The target, an iron chaperone from Bacilli: MDNKLEFTTIEEYITQAPAETKAVLQKIRETIQAAVPEATEKISYQMPTFYFEGNLVHFAVAKNHYGFYPAPSGITAVEAKLGKYKYSKGAVQFPINEEVPYDLIREMTLFRLAENKQKAAEKLAKKKKK

The starting antibody Fv: VH: DVQLQESGPSLVKPSQTLSLTCSVTGDSISLDSVSWIRKFPGNRLEYMGYVSYNKNTHYNPSLKSRISITRDTSKNQYYLDLNSVTTEDTATYYCANDAPEYWGQGTLVTVSA VL: DIVLTQSPATLSVTPGNSVSLSCRASQSIRLFLHWYQQKSHESPRLLIKYAFLLNSGIPSRFSGSGSGTDFTLSINSVETEDFGMYFCQQGVGKSFTFGGGTKLEIK

The site is largely helical. It combines a nonpolar patch on the target (Ala77, Leu110, Phe111, Leu113, Ala114) with charged residues (Lys81, Asp103, Arg106, Glu107) and loops carrying Tyr85 and Glu99. Antibody residues are marked HC or LC and numbered sequentially along each chain; unmarked residues are the target's. Each candidate is built on and compared with the template, the best design so far. All structures and binding outcomes come from computation, not experiment.

## Candidate 1

What do you predict for target engagement with LC L31K, F32H and G93M? Probably much weaker engagement. In the template, LC Leu31 and Phe32 both cover Phe111, with Ala114 and Ala77 on either side, while LC Gly93 grazes Ala80. The variant has no reliable pose. Polar side chains may suit this patch poorly, but no single mutation can be blamed.

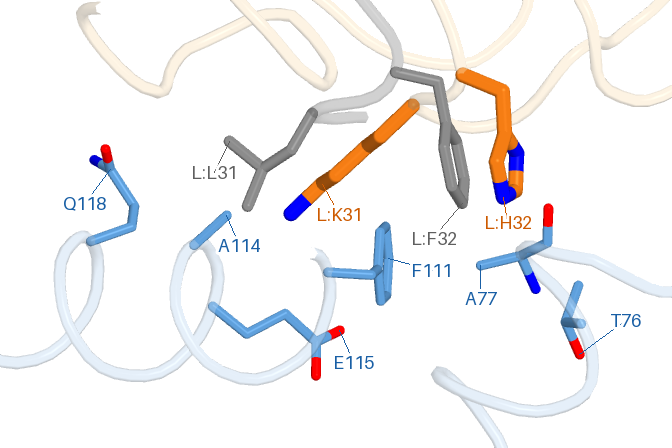
LC L31K and F32H near Ala77, Phe111 and Ala114, with old side chains gray, new ones orange and target residues blue. The close-ups each come from a single predicted structure, whose polar contacts are dashed; the text counts only contacts that most of the models share.

## Candidate 2

Is binding preserved in the HC Y50F variant? Preserved and improved, the prediction says. The ring gives up a hydrogen bond to the Ala80 backbone and rests against Ala80 and Lys81. LC Phe96 also reaches Ala80, and HC Leu31 meets Glu99. The added packing may outweigh the lost bond. This becomes the template.

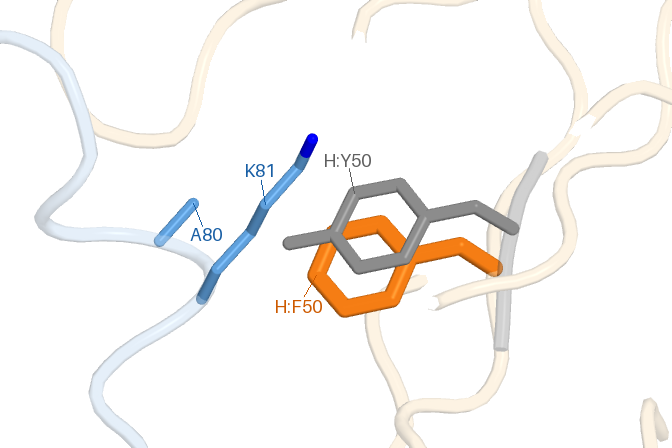
HC Y50F beside Ala80 and Lys81.

## Candidate 3

Relative to the template, is HC D98I a tighter or a looser binder? Much tighter, as modelled. HC Asp98 pairs with Arg106 but sits near the like charges of Asp103 and Glu107. Isoleucine nestles against Lys81 and Asp103, its backbone bonding to Lys81, and LC Lys49 gains a salt bridge to Glu107. Relieving repulsion probably outweighs losing the Arg106 pairing. The mutation is carried forward.

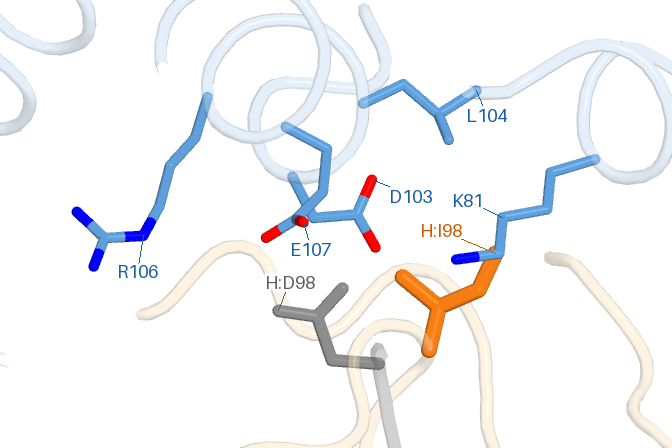
HC D98I among Lys81, Asp103, Arg106 and Glu107.

## Candidate 4

What is the expected outcome of HC Y53H with LC R30K and G93W? Probably diminished binding. HC His53 keeps the Glu99 contact and adds hydrogen bonds to Tyr85 and the Glu99 backbone. However, LC Lys30 loses the arginine's faint contacts, LC Trp93 only brushes Thr76, and the LC Lys49 salt bridge disappears. Extra hydrogen bonds do not guarantee a gain.

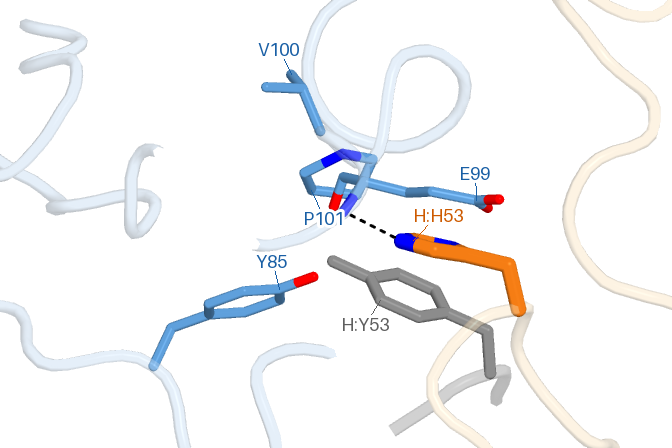
HC Y53H beside Tyr85, Glu99 and Pro101.

## Candidate 5

How do you predict HC A99Y with LC L31Y and Y50L affects engagement? It probably weakens it greatly. In the template, LC Tyr50 bonds to Glu107 and shares Phe111 and Ala114 with LC Leu31, while HC Ala99 lies at the edge of Lys81 and Glu107. No dependable pose emerges, and the three effects cannot be separated.

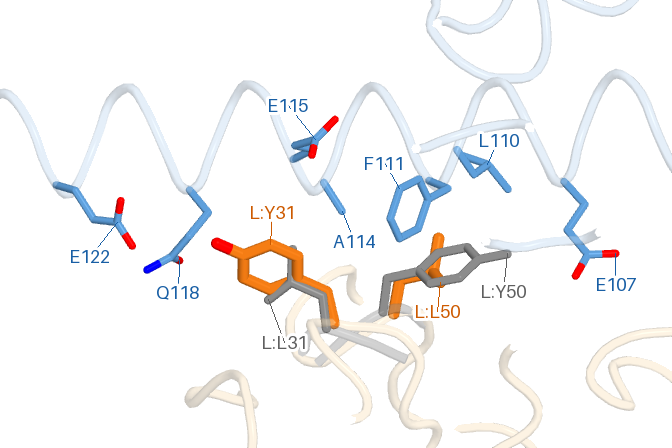
LC Y50L and L31Y near Glu107, Phe111 and Ala114.

## Candidate 6

Does LC Y50R preserve binding? No, predicted binding falls sharply, and the pose is uncertain. Arginine could in principle pair with Glu107, but it probably cannot replace the tyrosine ring lying across Leu110, Phe111 and Ala114.

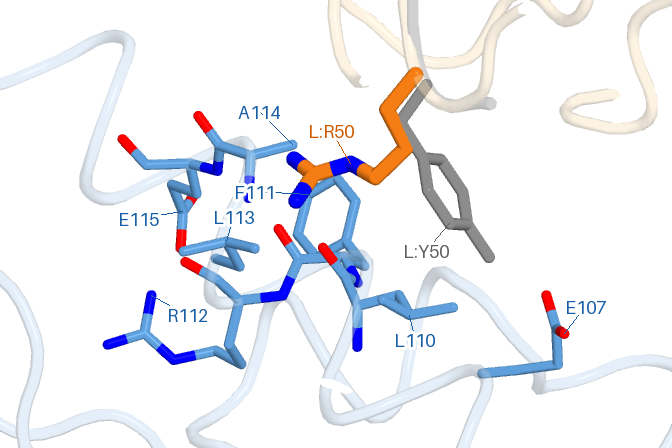
LC Y50R laid onto the earlier design's pose, near Glu107, Leu110 and Phe111.

## Candidate 7

Is HC S30Y tighter or looser than the template? Neither; predicted affinity is about the same. The serine touches Tyr102, whereas the tyrosine leans on Arg106 and HC Ile29 takes over at Tyr102. This looks like an even trade, and the template stays.

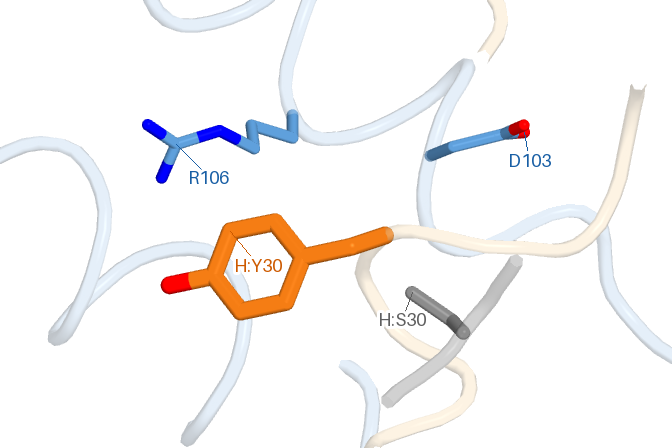
HC S30Y near Asp103 and Arg106, with the old binder laid onto the new pose.

## Candidate 8

What outcome is expected from HC I98W? Probably unchanged binding. Tryptophan keeps the Lys81 packing and reaches Leu104 and Glu107, but loses the backbone hydrogen bond and the Asp103 contact. Being uncharged and nonpolar seems to matter more here than size. Isoleucine stays.

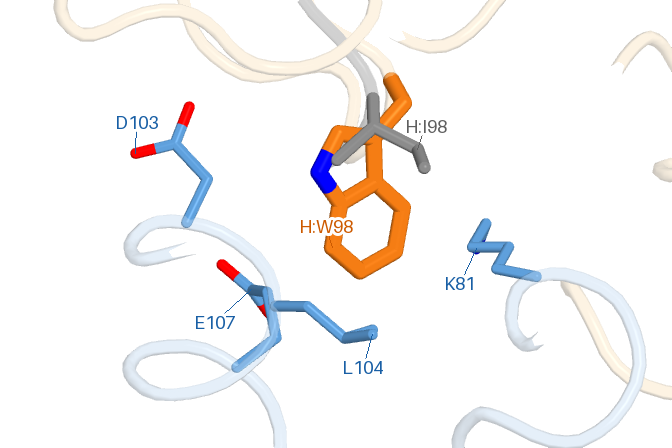
HC I98W among Lys81, Asp103, Leu104 and Glu107.

## Candidate 9

What do you predict for engagement with LC F32V? Probably much stronger engagement. Valine keeps the phenylalanine's contacts with Ala77 and Phe111 and drops the one with Thr76. Elsewhere, HC Ser33 gains hydrogen bonds to Asp103 and LC Leu31 reaches Glu115, although LC Tyr50 leaves Ala114. A smaller nonpolar group may let both chains settle better. This is the new template.

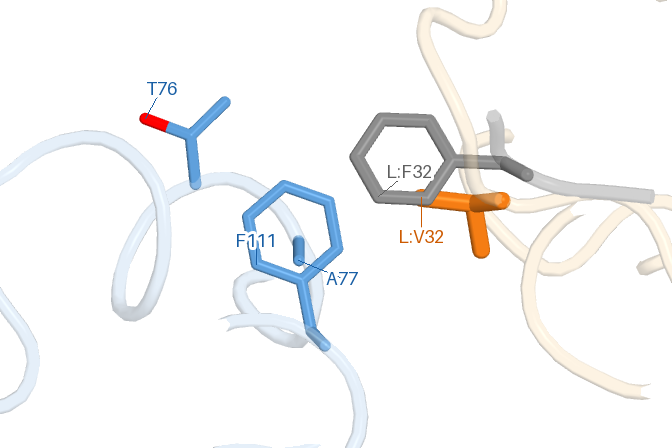
LC F32V beside Thr76, Ala77 and Phe111.

## Candidate 10

Is binding preserved with HC L31S? Yes, it is predicted to be essentially preserved. The leucine has no stable contact, while serine touches Tyr102. Neighboring HC Asp32 loses its bonds to the Tyr102 and Asp103 backbone but also escapes the charge of Asp103, so the effects may cancel. The template stays.

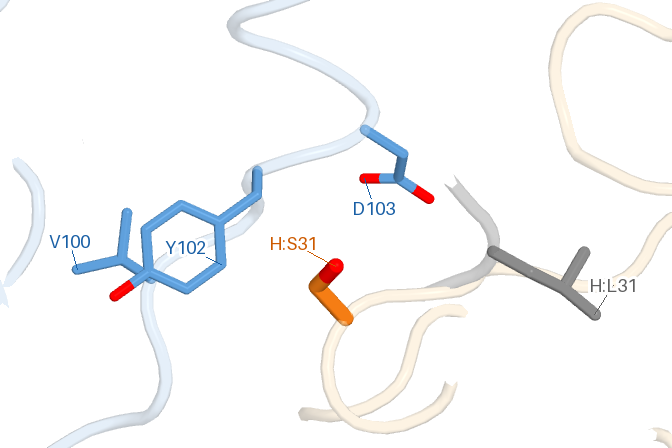
HC L31S near Tyr102 and Asp103, with the old binder laid onto the new pose.

## Candidate 11

Does LC L31N bind more tightly or more loosely than the template? Far more loosely, by prediction. Leucine spans Ala114, Glu115 and Gln118, whereas asparagine touches only Phe111. A short amide probably covers this helix face poorly. HC Asp32 also loses its backbone partners, but candidate 10 tolerates that.

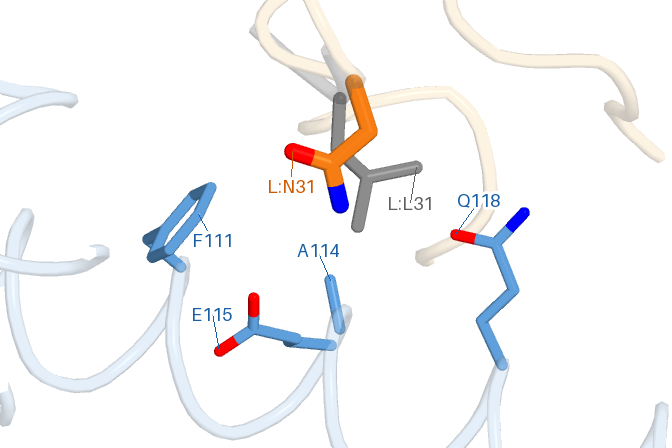
LC L31N beside Phe111, Ala114, Glu115 and Gln118.

## Candidate 12

What is the expected outcome of HC I29F and D32E with LC Y50L? Probably greatly diminished binding. HC Phe29 loses the Lys27 contact, and HC Glu32 loses the aspartate's hydrogen bonds while staying near the charge of Asp103. LC Leu50 still covers Leu110 and Phe111 but cannot bond to Glu107. Given candidate 6, that position is a suspect, though it is not isolated here.

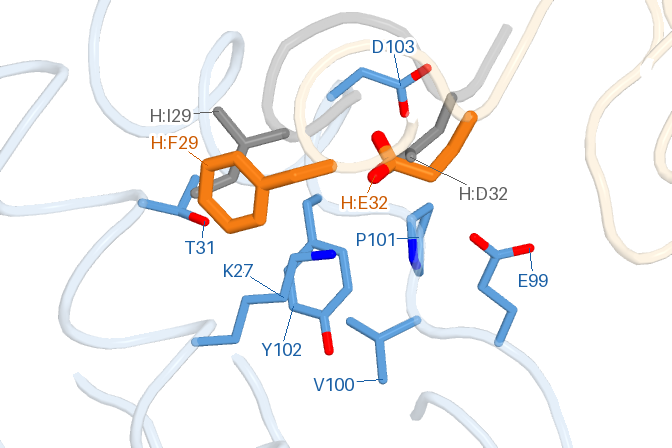
HC D32E and I29F near Lys27, Tyr102 and Asp103.

## Candidate 13

What would you predict for engagement with HC N54H? Probably no change. A hydrogen bond to Tyr85 is exchanged for packing against Glu98, apparently of similar worth. Asparagine stays.

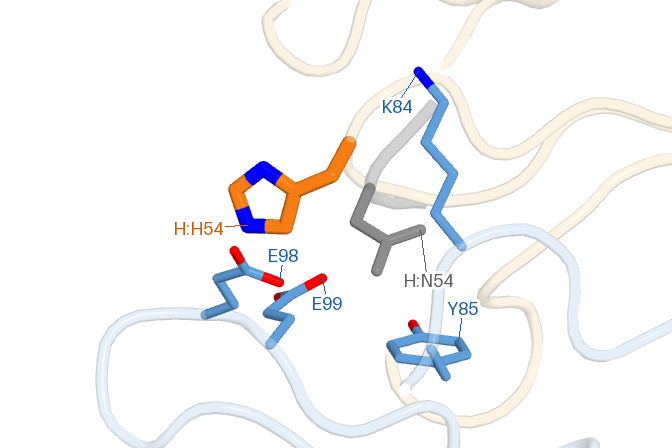
HC N54H near Tyr85 and Glu98.

## Candidate 14

Does HC I29V preserve binding? Yes, modelled binding is essentially intact. The shorter valine no longer reaches Lys27, suggesting that this contact contributes little. The template is unchanged.

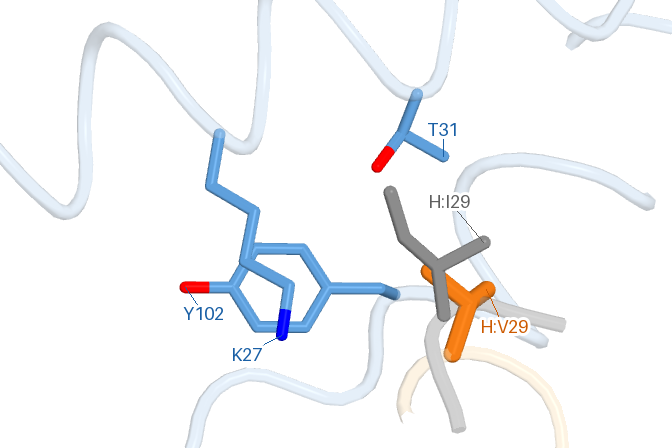
HC I29V near Lys27, Thr31 and Tyr102.

## Candidate 15

Is HC D32N a tighter or a looser binder than the template? Neither; computed affinity roughly matches. Asparagine removes the like-charge pairing with Asp103, keeps the bonds to the Tyr102 and Asp103 backbone, and adds others to Glu99 and the Val100 backbone. LC Ser67 loses its bond to Gln118. The contacts do not explain the lack of gain, and aspartate stays.

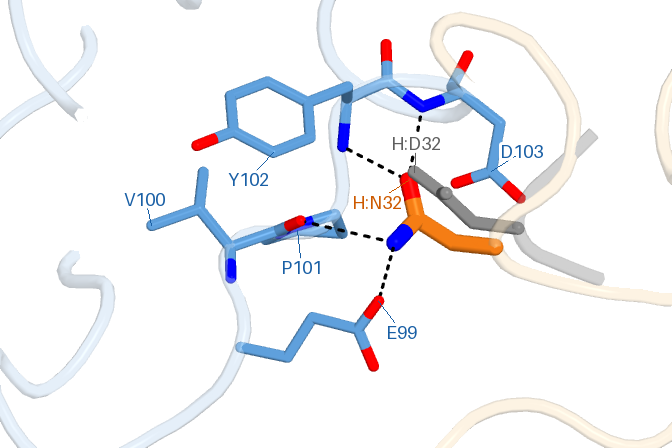
HC D32N beside Glu99, Val100, Tyr102 and Asp103.

## Candidate 16

What binding outcome do you expect from LC Y50Q? Probably a large loss. The tyrosine bonds to both the side chain and backbone of Glu107 while covering Leu110 and Phe111; glutamine yields no trustworthy pose. As with arginine, hydrogen-bonding ability without the ring seems insufficient.

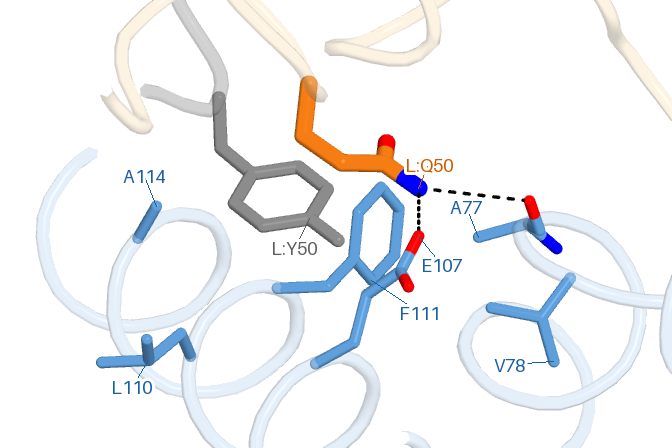
LC Y50Q near Glu107, Leu110 and Phe111.

## Candidate 17

What do you predict for engagement with HC F50Y plus LC F52I and G91D? Probably stronger engagement. LC Gly91 only skims Ala77, but the aspartate forms a salt bridge with Lys81. The restored HC Tyr50 bonds to the Lys81 backbone, rather than that of Ala80 as at the start. LC Ile52 keeps Ala114 and Gln118 but releases Lys117. The new grip on Lys81 is a plausible cause, though no mutation is tested alone. All three are kept.

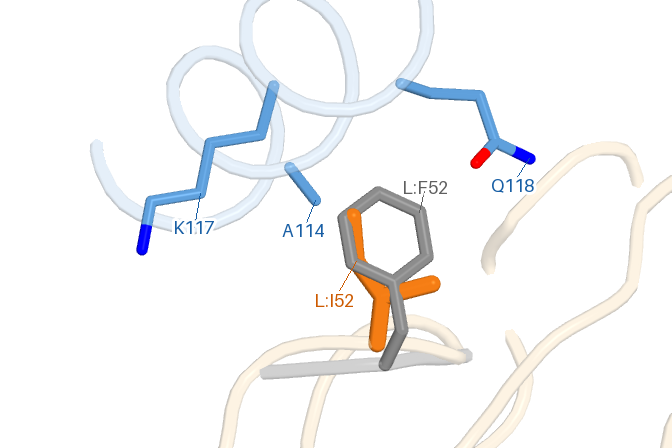
LC F52I beside Ala114, Lys117 and Gln118.

## What the predictions favor

The best design overall is candidate 17: VH: DVQLQESGPSLVKPSQTLSLTCSVTGDSISLDSVSWIRKFPGNRLEYMGYVSYNKNTHYNPSLKSRISITRDTSKNQYYLDLNSVTTEDTATYYCANIAPEYWGQGTLVTVSA VL: DIVLTQSPATLSVTPGNSVSLSCRASQSIRLVLHWYQQKSHESPRLLIKYAILLNSGIPSRFSGSGSGTDFTLSINSVETEDFGMYFCQQDVGKSFTFGGGTKLEIK

It differs from the start by HC D98I and LC F32V, F52I and G91D. Its modelled interface is confident, and its predicted binding is far stronger.

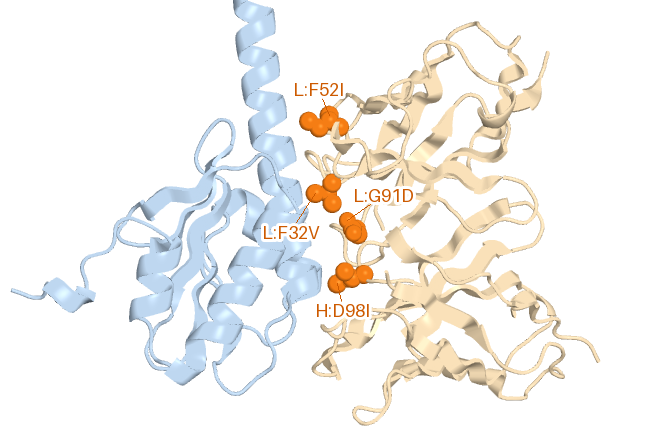
The final complex, with the target pale blue, the binder pale orange and side chains that differ from the start as orange spheres.

The predictions favor nonpolar cover for the target's nonpolar patch: leucine at LC 31, a compact valine at LC 32, and tyrosine at LC 50, whose ring covers Leu110 and Phe111 while it bonds to Glu107. HC 98 does best with an uncharged hydrophobe, isoleucine or tryptophan. The best design also meets Lys81 with LC Asp91 and HC Tyr50, although phenylalanine does better at HC 50 in the starting context.

They argue against an acid at HC 98, a bulky phenylalanine at LC 32, a polar asparagine at LC 31 and any tested replacement of LC Tyr50. Single mutations at HC 29 to 32 and HC 54 make little predicted difference, even when they add contacts.